The surface covered by this nanobody combined short stretches of strand, rich in small and nonpolar residues, with loops carrying both hydrophobic and charged side chains. It belonged to a septal ring lytic transglycosylase RlpA family protein from Paracraurococcus.

Target sequence: MRRYLGVLLVGLAALATGPAEAYQQGIASWYGSRLEGRRMANGERFYRRAPYCAHRSLPLGTRIQVRNLDTRKAATCLVTDRGPYRIGRIVDVSEAVARRIGLRSVGIAPARIIVVARR

Starting nanobody: QVQLVESGGGLVQPGGSLRLSCAASRSISSFVSVGWYRQAPGKERESVASHIRYIPPKYADSVKGRFTISRDNAKNTVYLQMNSLKPEDTAVYYCTTESYLDKEPSWGQGTQVTVSS

Structure prediction before any mutation:
């Protein structure tokens, strides 16, 4: 009886060690203060000091990280509303989020979104 | 409000090349984004190419590999290099920008590109 030693080809699984992939890249803007207290798409009231954001298609309740690429600052917000619909815009954030990422004074910025948690 | 003037359109045979230029009245280094749109007769205006600062350029599927957006900051000019042109590329081409300083996107008047034998 001859035993053949099979050559085990161990495939090298390449571990991706790069940064987390962005869900979306585009232009971020922020809500005007006149939206305070208006109902959002999730049925709750908008508060400019709360960490809220609007997105066209992400499920309501999704948590996202929004990074301002000009300032490199990022913050988390809860997707509670729909929009923006202007071409090139991917997210509107509350004033609180805009302040944290350095978006408040300039109004718009190039941005990257990463999904942190889904609902 | 920045003024944008497109040029470089014209009549070209299928398979030919054109380079569109978009001259800006202000430094293009202040723009968040630059882009090219087109509108064929009876059709809606569509995005062709765009470049948002720090983000790789984006192209419509119909032009990928054939068209390249670029800019020359010293000349305050945005370009669209169009290679391997097809009759389906016939349209008026518009340059657009968004700036930190302006509330609305700026648009040029457009330049006609006609691809026909």
């Amino acid at each position: 009886m001859r035993r053949y030693l099979g050559v085990l080809l161990v495939g090298l699984a390449a571990l991706a060690t790069g940064p987390a992939e962005a869900y979306q890249q585009g232009i971020a803007s922020w809500y005007g203060s006149r939206l305070e207290g208006r109902r959002m798409a999730n049925g709750e009231r908008f508060y400019r000091r709360a960490p809220y954001c609007a997105h066209r298609s992400l499920p309501l309740g999704t948590r996202i990280q929004v990074r301002n690429l000009d300032t490199r600052k990022a913050a988390t917000c809860l997707v509670t509303d729909r929009g923006p619909y202007r071409i090139g815009r991917i997210v509107d954030v509350s004033e609180a989020v805009a302040r944290r990422i350095g978006l408040r004074s300039v109004g718009i910025a190039p941005a990257r979104i990463i999904v942190v948690a889904r609902r | 409000q920045v003024q944008l003037v497109e040029s470089g359109g014209g009549l070209v045979q299928p398979g030919g090349s054109l380079r569109l230029s978009c001259a800006a009245s202000r430094s293009i280094s202040s723009f968040v984004s630059v882009g090219w749109y087109r509108q064929a007769p009876g059709k809606e205006r569509e995005s062709v190419a765009s470049h948002i600062r720090y983000i790789p350029p984006k192209y419509a599927d119909s032009v990928k590999g054939r068209f390249t957006i670029s800019r020359d900051n010293a000349k305050n000019t945005v370009y669209l290099q169009m290679n391997s042109l097809k009759p389906e590329d016939t349209a008026v081409y518009y340059c657009t920008t968004e700036s930190y300083l302006d509330k609305e996107p700026s648009w040029g008047q457009g330049t006609q590109v006609t691809v026909s034998s």

Numbering runs sequentially along each chain, without an antibody scheme. All structures and binding effects were computed, not measured, and could be mistaken.

At the start, binder V32 in CDR1 and I52 and I55 in CDR2 lay across a patch around target G26, I27 and P110. Binder R53, Y54 and Y100 gathered around target D70. Along another target loop, CDR3 residue E98 formed salt bridges with R86 and R89, while framework Y37 rested on I87. This nanobody was the first working design.

Trial 1 was V32H, which lost heavily to the working design on predicted affinity. The valine had nestled against target I27 and I108, and the histidine variant could not be placed reliably on the target. A larger, polar ring probably fitted poorly against those aliphatic side chains.

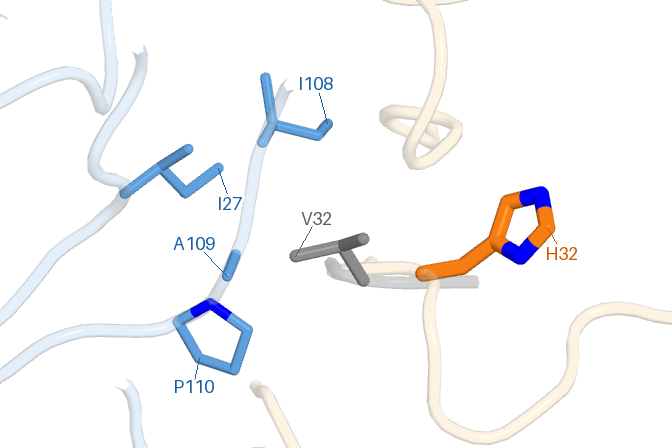
V32H laid onto the earlier design's pose, with the old side chain in gray, the new one in orange and target I27, I108, A109 and P110 in blue. The close-ups each come from a single predicted structure, whose polar contacts are dashed; the text follows the consensus of the predictions, so the two can differ.

Trial 2, V32D, gave reason to expect far weaker binding. Again no dependable complex emerged. Aspartate is close to valine in size, so the likely problem was the cost of burying a charge against the target's isoleucines.

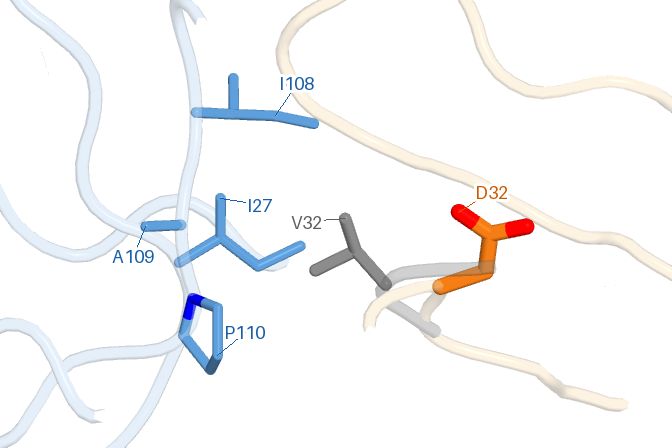
V32D laid onto the earlier design's pose, beside target I27, I108, A109 and P110.

In trial 3 the binder carried I55H and fell far short of the working design in modelled binding. The isoleucine had covered target Q25, G26 and L69, whereas the variant's placement was uncertain. Histidine may have been too polar and too flat to replace that branched side chain.

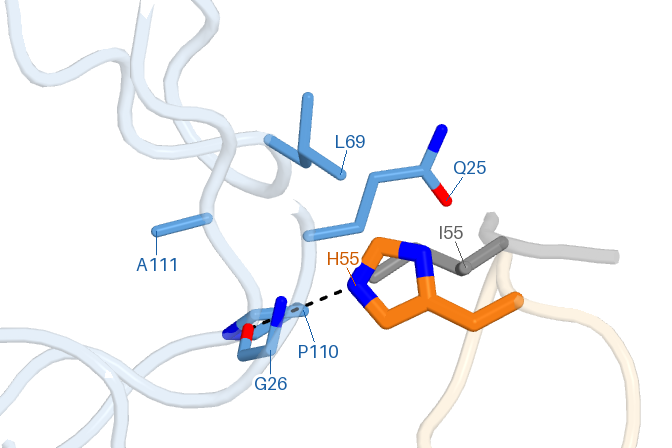
I55H with target Q25, G26, L69, P110 and A111.

With R53F, in trial 4, the predicted association was much weaker than in the working design. Arginine had formed a salt bridge with target D70, which phenylalanine cannot do. No trustworthy pose showed where the ring went, but the missing charge plausibly contributed.

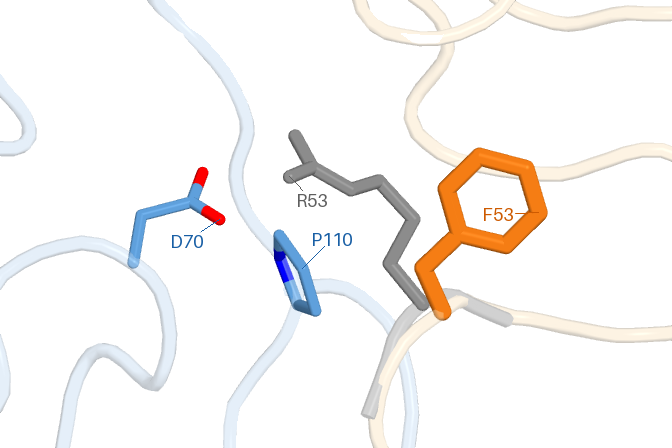
R53F with target D70 and P110.

Once P56G was made in trial 5, the binder was predicted to hold the target more loosely. Proline had only grazed target Q25, and glycine made no lasting contact. Elsewhere, binder S47 met target I87 and binder K58 hydrogen-bonded to the Q25 backbone, but binder I52 lost target P110. Proline restricts a backbone and glycine frees it, so the swap may have loosened CDR2.

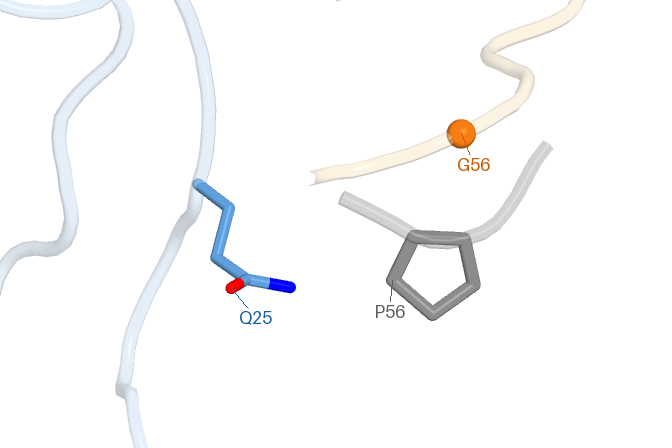
P56G beside target Q25.

Trial 6 tested V32Y, which trailed the working design by a wide margin in computed affinity. Valine's packing against target I27 and I108 gave way to no clear binding arrangement. The site probably lacked room for a tyrosine ring, in keeping with the histidine result.

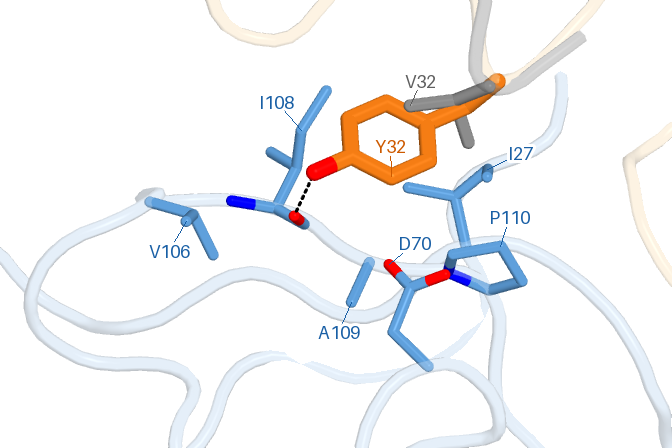
V32Y among target I27, D70, V106, I108, A109 and P110.

The swap in trial 7, I55W, was expected to weaken binding greatly. No reliable structure showed what replaced the contacts with target Q25, G26 and L69. Tryptophan offers ample nonpolar surface, so this result, together with I55H, suggested that size and shape mattered here.

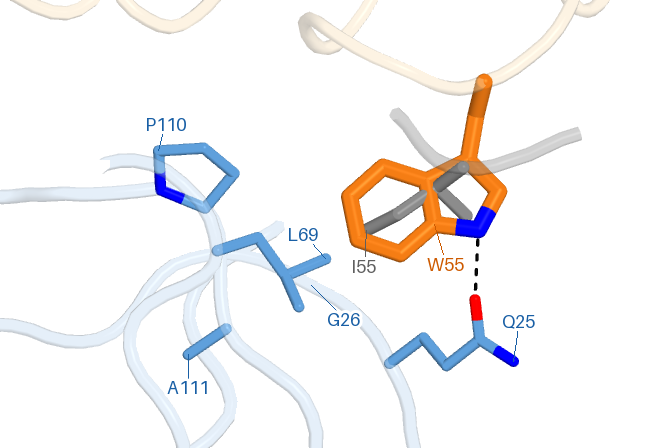
I55W with target Q25, G26, L69, P110 and A111.

Carrying R53A in trial 8, the binder underperformed the working design in predicted binding. The salt bridge to target D70 disappeared, and alanine merely brushed target L69 and P110. Both swaps at this position removed a positive charge. The milder setback with alanine suggested that phenylalanine's bulk had imposed a further cost.

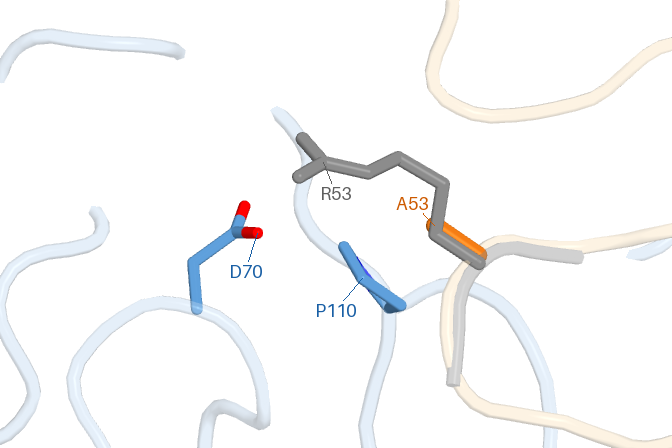
R53A with target D70 and P110.

In the I52Y variant of trial 9, modelled binding was far weaker than in the working design. Isoleucine had sat against target G26, I27 and P110, and the variant found no convincing pose. A glycine lets a partner approach the target backbone closely, and the longer tyrosine may have prevented that approach.

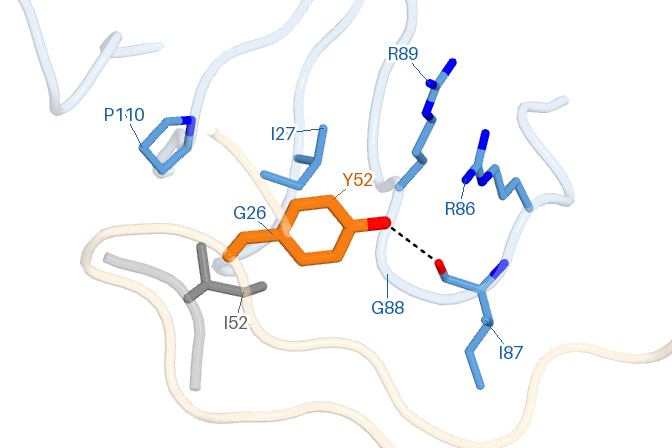
I52Y with target G26, I27, P110 and the loop from R86 to R89.

With V32P in place for trial 10, the binder was computed to bind more loosely. Proline kept the contacts with target I27 and I108 and added P110, while binder K58 gained a hydrogen bond to the target Q25 backbone. Being compact and nonpolar probably made it less disruptive than the other replacements here. The contacts did not explain the loss, though proline could have strained CDR1.

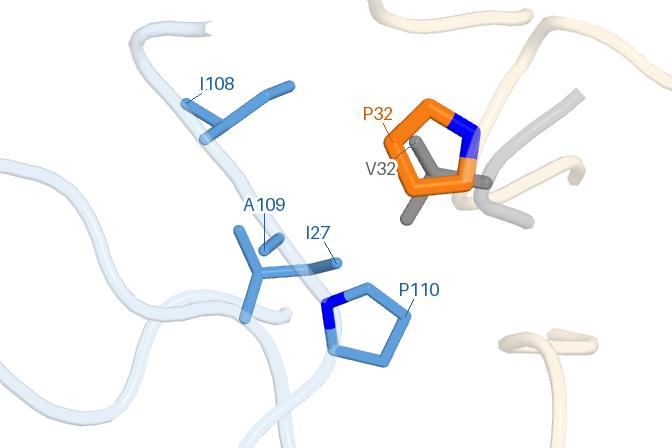
V32P with target I27, I108, A109 and P110.

Trial 11, Y100I, roughly tied with the working design on predicted affinity. Tyrosine's hydrogen bond and packing with target D70 were exchanged for packing against target V106, and binder R53 gained contact with target P110. The new contacts may have offset those lost. The working design kept its tyrosine.

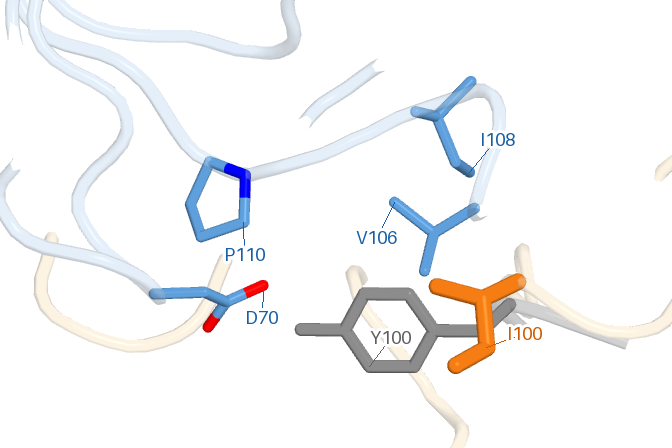
Y100I with target D70, V106, I108 and P110.

Trial 12 introduced I52H, and much weaker binding was expected. The fit against target G26, I27 and P110 was replaced by an uncertain placement. As with tyrosine, a ring bearing polar atoms seemed a poor substitute for isoleucine on this largely nonpolar patch.

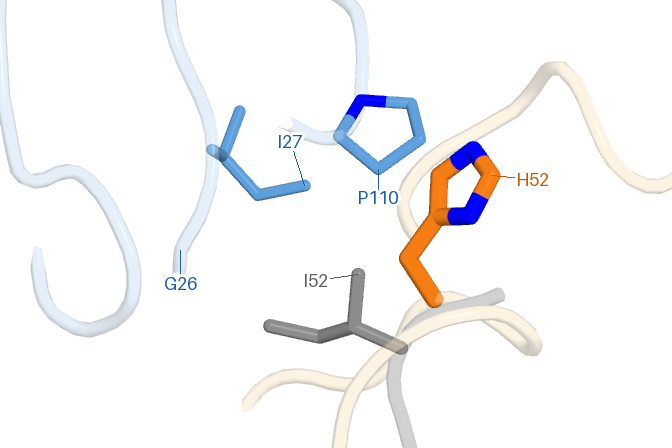
I52H with target G26, I27 and P110.

The binder in trial 13 carried L101R and outperformed the working design in modelled binding. Leucine had made no consistent contact, and arginine only skimmed target V106. So light a touch hardly explained the gain, although a long, charged side chain may have suited an exposed CDR3 position better. L101R was carried into the working design.

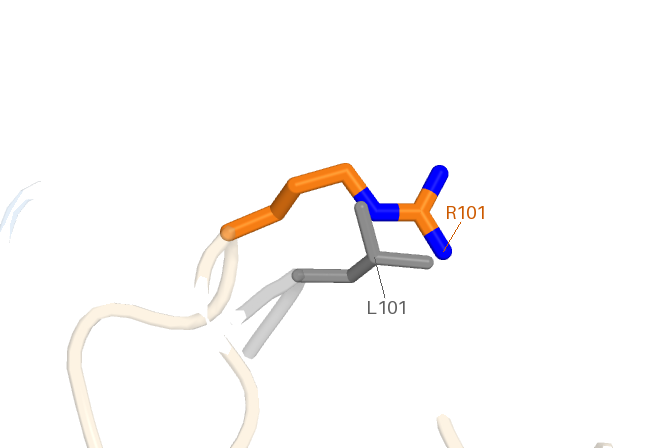
L101R, with no target residue near enough to be drawn.

With S99F added in trial 14, predicted binding was about as strong as in the updated working design. Serine and phenylalanine each made only glancing contact with target I108, and binder Y100 lost the packing it had by then made on that residue. The added ring apparently found little useful surface, and the swap was not kept.

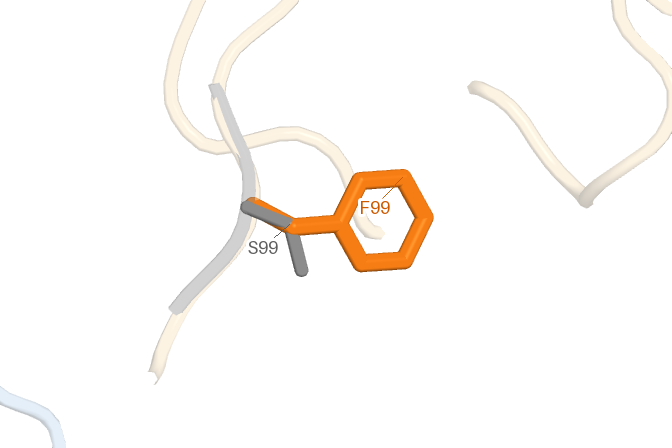
S99F, with no target residue within drawing range.

Once Y54I was introduced in trial 15, the binder was predicted to bind far more loosely. Tyrosine had lain against target L69, D70 and P110 and hydrogen-bonded to D70. Isoleucine retained only L69, and binder Y100 also lost target I108. Hydrophobicity alone seemed insufficient where tyrosine had supplied both reach and a polar partner for the aspartate.

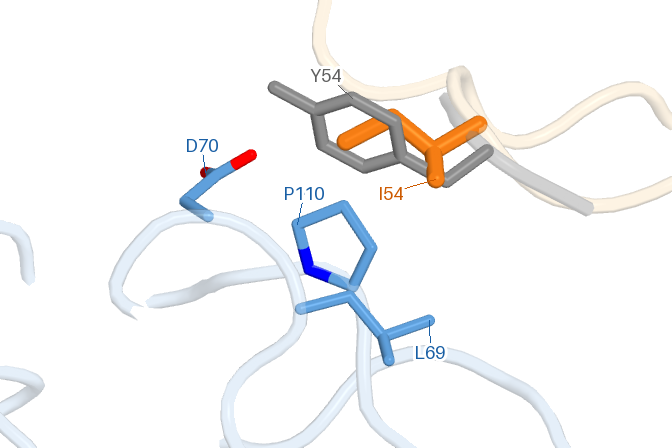
Y54I with target L69, D70 and P110.

Trial 16 was R101F, which lost to the working design on computed affinity. Arginine's light touch on target V106 vanished, and phenylalanine made no persistent contact. Both hydrophobic residues seen here had now ranked below arginine, which suggested a preference for its polarity or flexible reach. Arginine stayed.

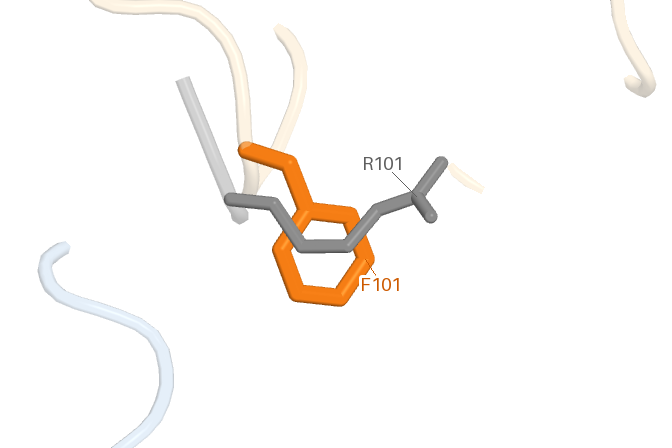
R101F, with no target residue close enough to appear.

Trial 17, P105R, gave reason to expect stronger binding. Proline had scarcely reached target R86, whereas arginine lay along target I87 and hydrogen-bonded to its backbone. Two hydrogen bonds dropped out, from binder Y54 to target D70 and from the binder K103 backbone to target R86. Arginine can pack with its stem and donate hydrogen bonds with its tip, which may have outweighed those losses even beside a positively charged loop. P105R joined L101R in the working design.

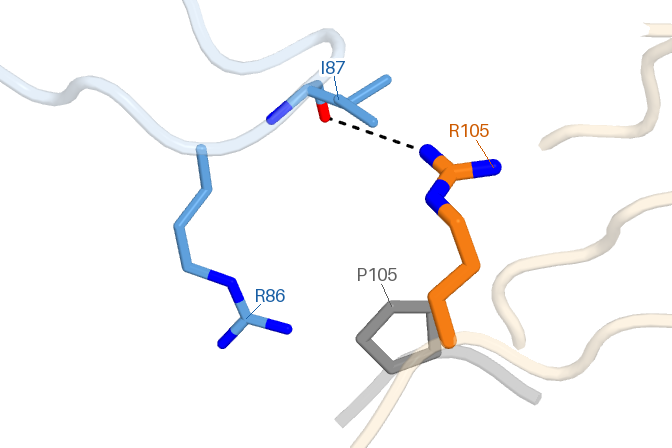
P105R with target R86 and I87.

Carrying D102S in trial 18, the binder surpassed the working design in predicted binding. Neither aspartate nor serine held a stable contact with the target, but the hydrogen bonds from binder Y54 to target D70 and from the binder K103 backbone to target R86 returned. Binder Y100 lost its packing on target I108. The benefit was probably indirect, perhaps through a change in the charge or preferred shape of CDR3. The swap was kept.

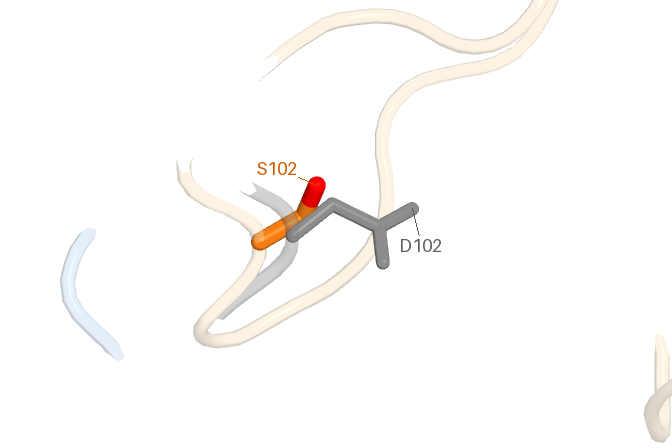
D102S, with no target residue near enough to be shown.

The best design overall combined L101R, D102S and P105R, all in CDR3. It was predicted to bind far better than the starting nanobody, and its interface was modelled with confidence.

Final nanobody: QVQLVESGGGLVQPGGSLRLSCAASRSISSFVSVGWYRQAPGKERESVASHIRYIPPKYADSVKGRFTISRDNAKNTVYLQMNSLKPEDTAVYYCTTESYRSKERSWGQGTQVTVSS

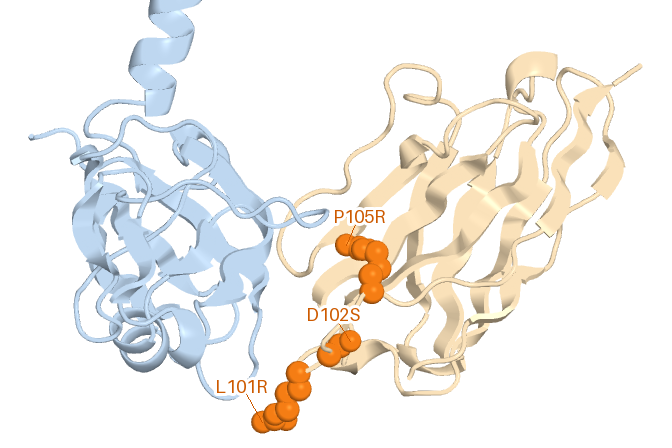
The whole final complex, with the target in pale blue, the binder in pale orange and the side chains that differ from the start as orange spheres.

The predictions favored compact, branched, nonpolar side chains over the target's strands: binder V32 against I27, I108 and A109, binder I52 against G26, I27 and P110, and binder I55 against Q25, G26 and L69. Beside them, they favored a tyrosine at binder position 54, spanning target L69 and P110 while hydrogen-bonding to D70. Arginine was preferred at binder position 53, although its initial salt bridge was not among the final contacts. Position 100 accepted tyrosine or isoleucine, and position 99 serine or phenylalanine.

Along the target's loops, the predictions favored long side chains able both to pack and to reach backbone atoms. In the final complex, binder R101 hydrogen-bonded to the target S105 backbone and engaged V106 through packing and a bond between the two backbones. Binder R105 held target I87, which framework Y37 and W107 also touched, and binder E98 paired with target R89, though no swap tested Y37, W107 or E98. Serine was preferred to aspartate at binder position 102 without any steady contact of its own.

The changes to avoid, by these predictions, were aromatic rings at binder positions 32, 52 and 55, aspartate or proline at 32, glycine in place of P56, isoleucine in place of Y54, and nonpolar replacements for R53 or R101. The favored binder kept a close aliphatic fit on the strands and offered hydrogen-bonding partners to the surrounding loops.